# Substitutions in a minibinder against a Bacillaceae group-specific protein

The binder covers a patch of the Bacillaceae group-specific protein where the C-terminal helix meets neighboring strands and loops. Leucine, valine and phenylalanine make the patch hydrophobic, while several lysines add positive charge.

Target sequence: MKYYIASSFQNKENVQAVSQYLFSKGHVNTYDWTLNERANTVDQLERIGTLEKQAVADCDLFILYLPGGKGSHVELGLALAYGKKVLIYREKAFSPEEASSFYYVEGVNHVFGDLEKLFKLF

Starting minibinder, 67 residues: MTREEAERILKELKELVKKDPYKAFEILAEAVKEAKDEESKKNVKWVLEELKDYNEMINIMYNIWFN

Here is the predicted structure of the unmutated complex.
Amino acid sequence: MKYYIASSFQNKENVQAVSQYLFSKGHVNTYDWTLNERANTVDQLERIGTLEKQAVADCDLFILYLPGGKGSHVELGLALAYGKKVLIYREKAFSPEEASSFYYVEGVNHVFGDLEKLFKLF
Amino acid sequence: MTREEAERILKELKELVKKDPYKAFEILAEAVKEAKDEESKKNVKWVLEELKDYNEMINIMYNIWFN
Repeated sequence: MKYYIASSFQNKENVQAVSQYLFSKGHVNTYDWTLNERANTVDQLERIGTLEKQAVADCDLFILYLPGGKGSHVELGLALAYGKKVLIYREKAFSPEEASSFYYVEGVNHVFGDLEKLFKLF
Repeated sequence: MTREEAERILKELKELVKKDPYKAFEILAEAVKEAKDEESKKNVKWVLEELKDYNEMINIMYNIWFN
């Protein structure tokens, strides 16, 4: 399966652990943004944004690892518009103000709790 | 996976899901990974369809792989 994981840079290590597990199961990451250095120029943002848009378009499964950032929520919108299978993962409760109505549209799957629970799907 | 194998696995998993659900998930995930041809995919999909209403994780597995 081809997958893409959207999250925030603060979750870099956890996203890498998910990617490492999925690679051990023979799955392919469409773009591993965790290997990037922090982007802070328009040219870097343009390149990265283009690669991420393409990676969402190419995936079979879009994974949102919460808590996310602004970019991950734009990518969720792309995944929904492209008709991708969506899986949202979160470990800990967060405030309702951080939730989006798009987390709860038809066809969005949720896994909550320890990371091992996410791994058992693969 | 042949249809006969799928029927055998389904019979075993109906009890195992109750006793040791994480082991059942492991068996199902391995079956999905190993399903390469269309017959195998169809049979694994059928096993998941028969179990999905009884377990939330199996329902999610069905949705991300086959629905």

Binder helix 2 lies against target K120 and F122. Helix 4 covers target L121 and reaches the strand residues L61, K85, N109 and V111. All structures and outcomes here come from computation, and none has been measured.

## Round 1: W65Y

W65Y is predicted to be helpful. On helix 4, tryptophan touches target M1 and H27 and hydrogen-bonds to the backbone of target L121. Tyrosine gives up H27, keeps the other two interactions and adds a bond from its own backbone to target K85. The smaller ring may fit better while still supplying a donor. This variant becomes the working design.

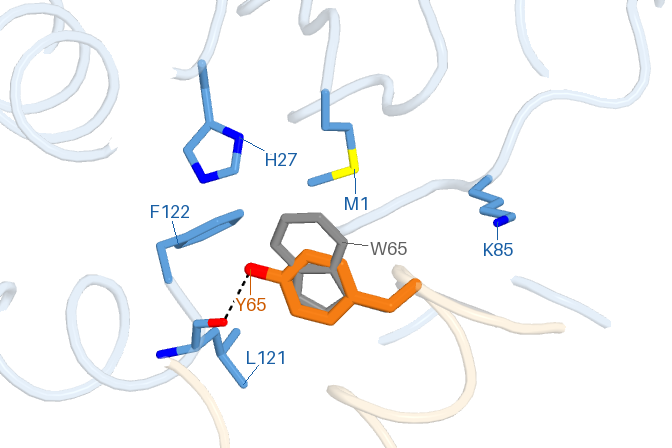
W65Y near target M1, H27, K85 and L121, with the old side chain gray, the new one orange and target residues blue. These views use one predicted model apiece and draw its polar contacts as dashes; only those that persist from model to model count as bonds in the text.

## Round 2: Y22D

With Y22D, predicted affinity is higher. The helix 2 tyrosine rests against target E116 and K120, whereas aspartate contacts only K120 and forms a salt bridge with it, as binder E26 loses its own. A short acidic side chain here plausibly suits the lysine's charge. Y22D is carried forward.

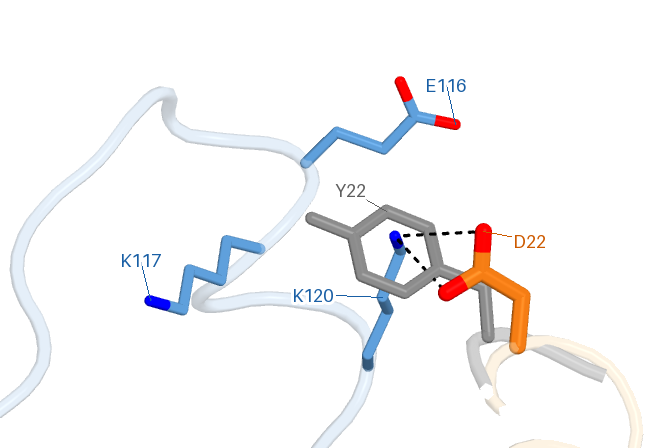
Y22D beside target E116, K117 and K120.

## Round 3: F25Y+I60Y

F25Y+I60Y is predicted to be very harmful. Binder position 25 meets target K120 with either ring. On helix 4, Y60 keeps target L121 but trades N109 for H110 and V111, hydrogen-bonding to the H110 backbone. Binder Y65 loses its bond to target K85. The new contacts do not explain the drop, and neither substitution can be blamed alone. Both are discarded.

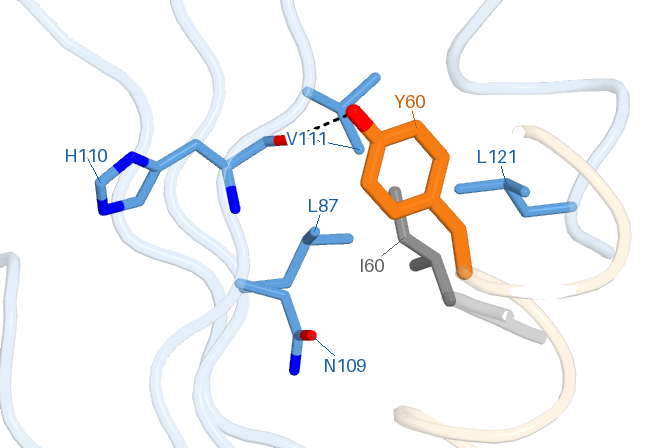
I60Y with target N109, H110, V111 and L121.

## Round 4: N63R

Predicted affinity is much lower with N63R. Both side chains hydrogen-bond from helix 4 to target N109, but on helix 2, D22 loses target K120 and A29 loses target F122. Accommodating the long arginine may shift the binder enough to loosen that helix. N63 stays.

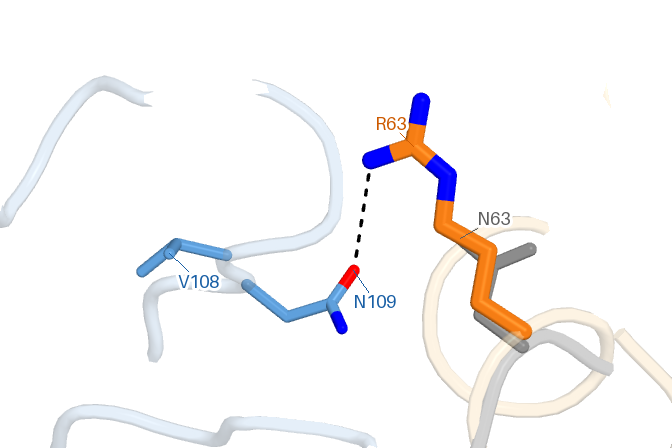
N63R next to target V108 and N109.

## Round 5: V32I

V32I is predicted to be harmless, with no clear gain. Neither residue at this helix 2 position makes lasting contact with the target, which probably explains the indifference. Elsewhere, binder Y65 gains target H27 and binder A29 loses target F122. The working design keeps valine.

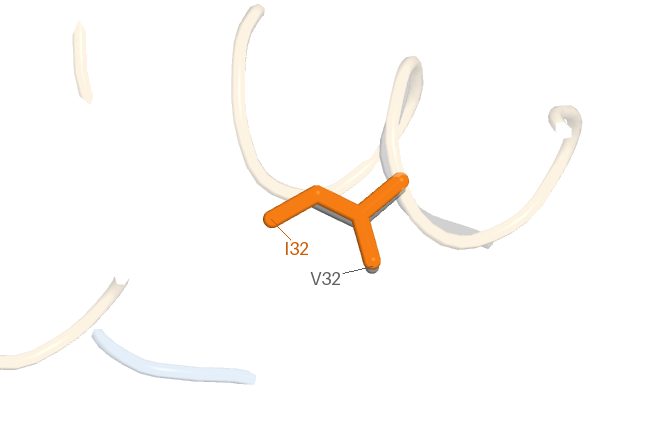
V32I, with no target residue near enough to draw.

## Round 6: Y65F

Y65F gives a far lower predicted affinity. Phenylalanine touches target M1, L121 and F122, but lacks the hydroxyl that bonds to the L121 backbone. The bond to target K85 also goes, as do the contacts of binder D22 and A29. Extra hydrophobic contact apparently cannot replace the polar anchor, and tyrosine is retained.

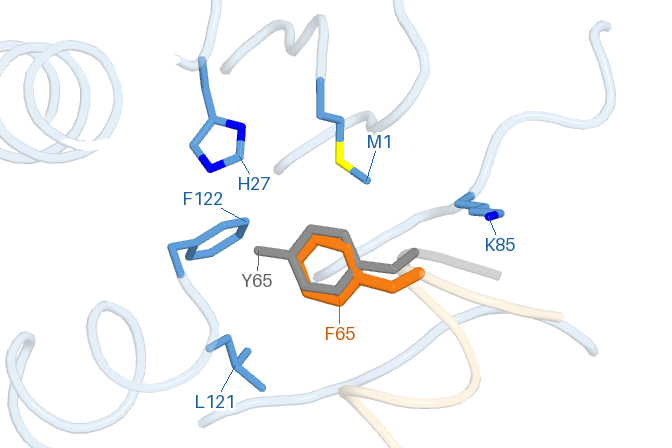
Y65F among target M1, K85, L121 and F122.

## Round 7: I64D

I64D is predicted to be severely harmful. The helix 4 isoleucine nestles among target L61, L121 and F122. With aspartate, the binder cannot be placed reliably, so there are no new contacts to read. Burying a charge in this nonpolar cluster is a likely cost. I64 remains.

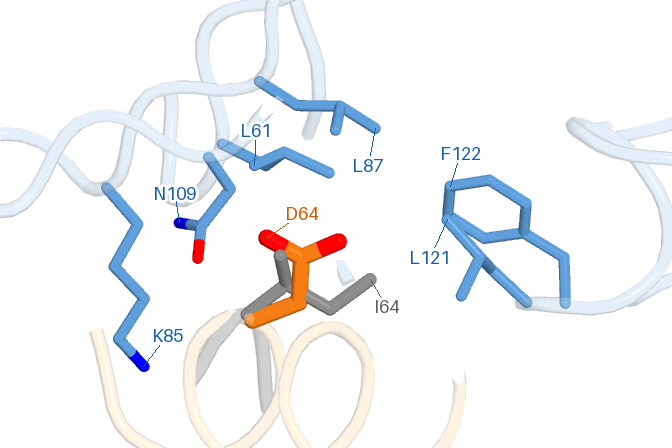
I64D laid onto the earlier design's pose, near target L61, L121 and F122.

## Round 8: N63T

For N63T, predicted affinity falls sharply. Threonine only grazes target K85 and N109, losing the hydrogen bond to the latter, and binder D22 and A29 lose their partners. Taken with N63R, this suggests that both the bond and the reach of asparagine matter. The substitution is dropped.

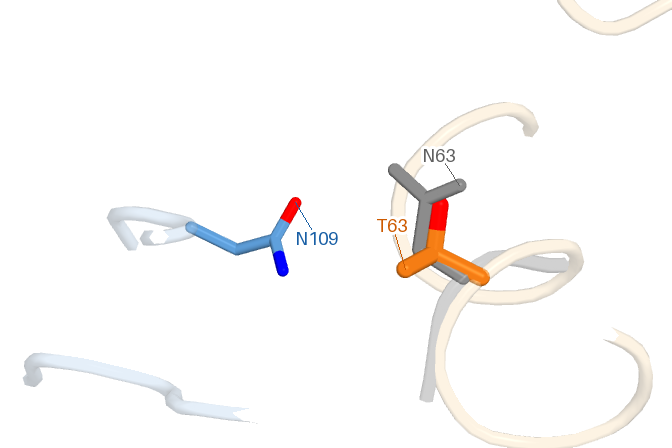
N63T beside target N109.

## Round 9: Y65M

Y65M leaves predicted affinity much lower. Methionine lies against target M1 and F122 but makes neither of tyrosine's hydrogen bonds, and the salt bridge from binder D22 disappears. As with phenylalanine, a purely hydrophobic side chain seems insufficient. The working design is unchanged.

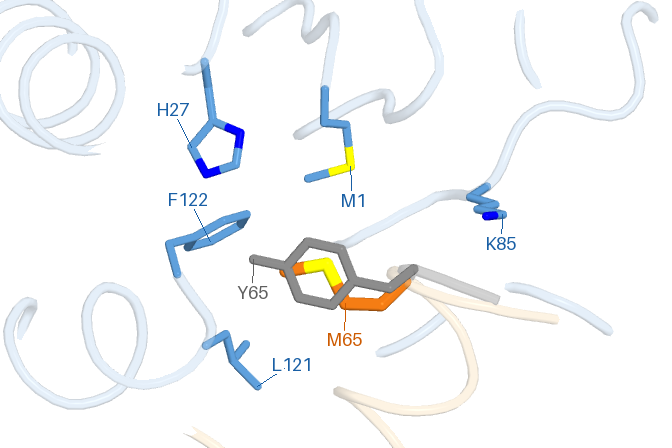
Y65M with target M1, K85, L121 and F122.

## Round 10: I64W

I64W is predicted to do substantial harm. The isoleucine contacts with target L61, L121 and F122 give way to a complex too uncertain to interpret. Tryptophan is hydrophobic, so its size or shape is the probable obstacle. It is not kept.

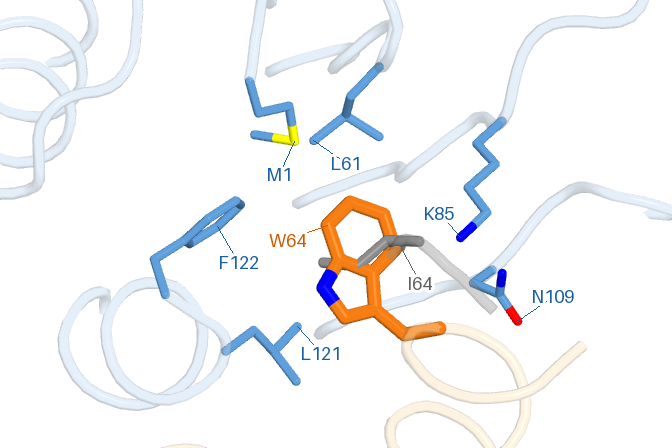
I64W near target L61, K85, L121 and F122.

## Round 11: Y65E

Predicted affinity is far lower with Y65E. Glutamate could in principle pair with target K85, yet it scarcely reaches that lysine and gives up target M1 and the bond to L121. Binder D22 and A29 also disengage. A carboxylate cannot donate to a backbone carbonyl, which may account for the loss. Y65 stays.

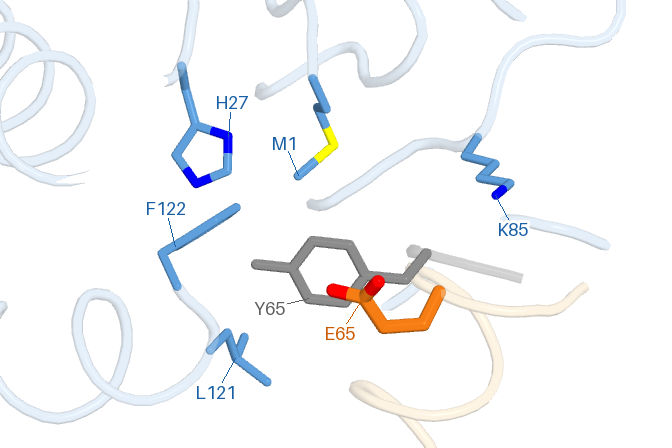
Y65E near target M1, K85 and L121.

## Round 12: A29I+K33L

A29I+K33L is predicted to be helpful. On helix 2, alanine reaches only target F122, while isoleucine spans L121 and F122. Binder K33 merely brushes target K25, whereas leucine settles against it. Binder I64 gains a backbone bond to target K85 and loses target L121. Added nonpolar contact and removal of a positive charge near a lysine could both contribute, though their shares are unresolved. Both enter the working design.

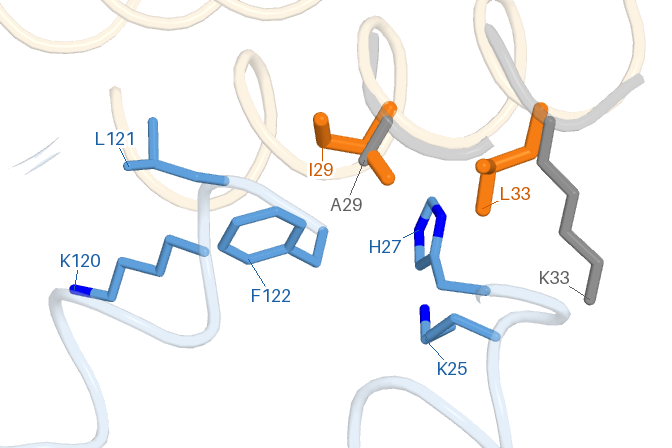
A29I+K33L facing target K25, L121 and F122.

## Round 13: M61F+F66Y

With M61F+F66Y, both on helix 4, predicted affinity is much lower. Locally little changes: binder position 61 still contacts target L121, and position 66 remains at the fringe of target K85. However, the binder shifts, separating D22 from target K120 and I29 from target L121. A rigid ring at 61 might act as a wedge, but the two effects cannot be separated. Neither substitution is adopted.

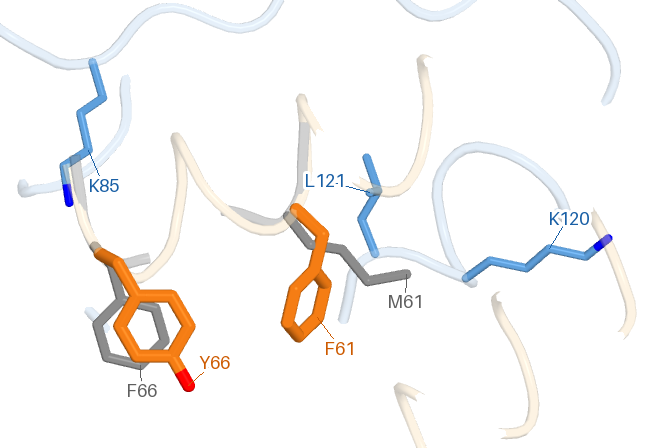
M61F+F66Y with target K85, K120 and L121.

## Round 14: I29V+M57F

I29V+M57F is predicted to be harmful. Valine keeps target L121 and F122. On helix 4, F57 adds target V111 and K120 to methionine's partners, K117 and L121. Meanwhile binder M61 loses target L121, and I64 loses its bond to target K85. The ring may crowd its neighbors, or valine may fill its space less well. The pair is set aside.

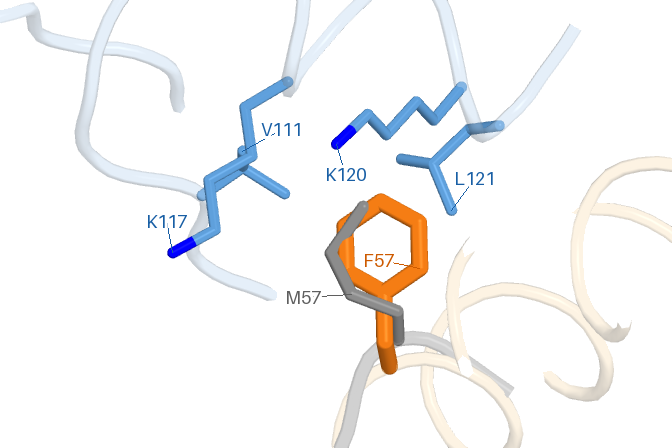
M57F among target V111, K117, K120 and L121.

## Round 15: I64Y

I64Y lowers predicted affinity greatly. In the working design, isoleucine touches target L61 and F122 and bonds through its backbone to target K85. Tyrosine yields no dependable binding arrangement. Like tryptophan, it may be too bulky for the site, and isoleucine is kept.

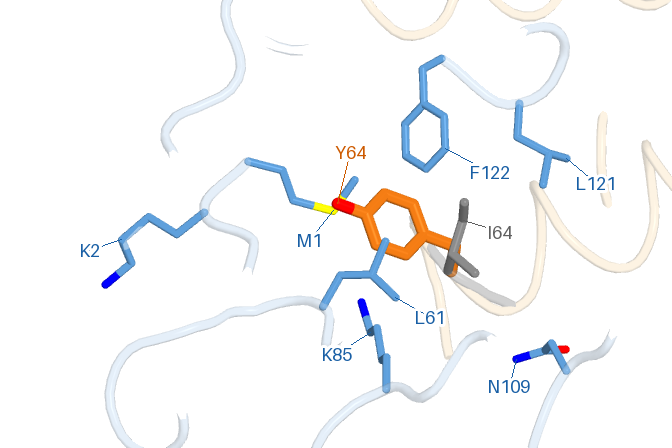
I64Y laid onto the earlier design's pose, near target L61, K85 and F122.

## Round 16: Y65W

Y65W, a return to the starting residue, is predicted to be harmful. Tryptophan retains target M1 and the L121 hydrogen bond, adding target H27 and a backbone bond to K85. However, binder D22, L33 and M61 lose packing against target K120, K25 and L121, respectively. The larger ring seems to gain local contact at the expense of the wider fit, so tyrosine stays.

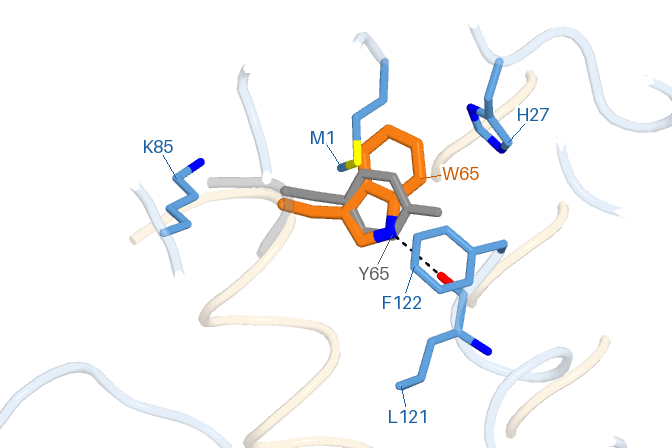
Y65W beside target M1, H27, K85 and L121.

## The final design and what the target favors

The best variant in the series is W65Y+Y22D+A29I+K33L. Its interface is modelled with confidence, and its predicted affinity is far higher than that of the start.

Final sequence: MTREEAERILKELKELVKKDPDKAFEILIEAVLEAKDEESKKNVKWVLEELKDYNEMINIMYNIYFN

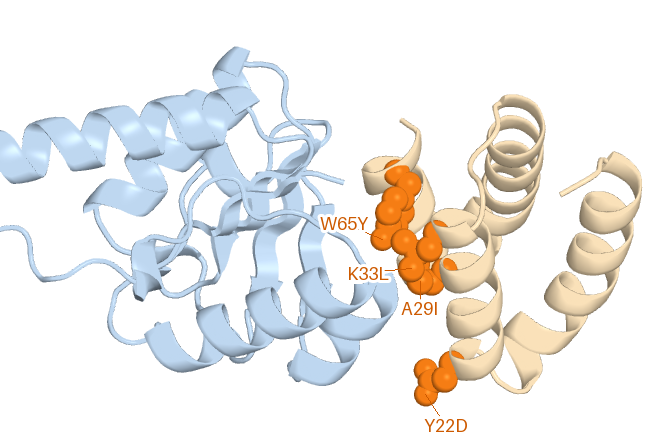
The whole final complex, with the target pale blue, the binder pale orange and side chains that differ from the start as orange spheres.

On binder helix 4, the predictions favor isoleucine at 64 against target L61 and F122, asparagine at 63 bonding to target N109, and an aromatic donor at 65 for the backbone of target L121, with tyrosine ahead of tryptophan. Binder M57, I60 and M61 complete the hydrophobic cover of L121.

On helix 2, they favor aspartate at 22 paired with target K120, which binder F25 also touches. Isoleucine at 29 and leucine at 33, tested together, suit target L121, F122 and K25.

The predictions disfavor aspartate or large rings at binder position 64, arginine or threonine at 63, and side chains without a donor at 65. Aromatics at 57, 60 and 61 also fare poorly, though each appears only alongside another substitution. Overall, they favor side chains that let both helices stay seated over those that simply add local contacts.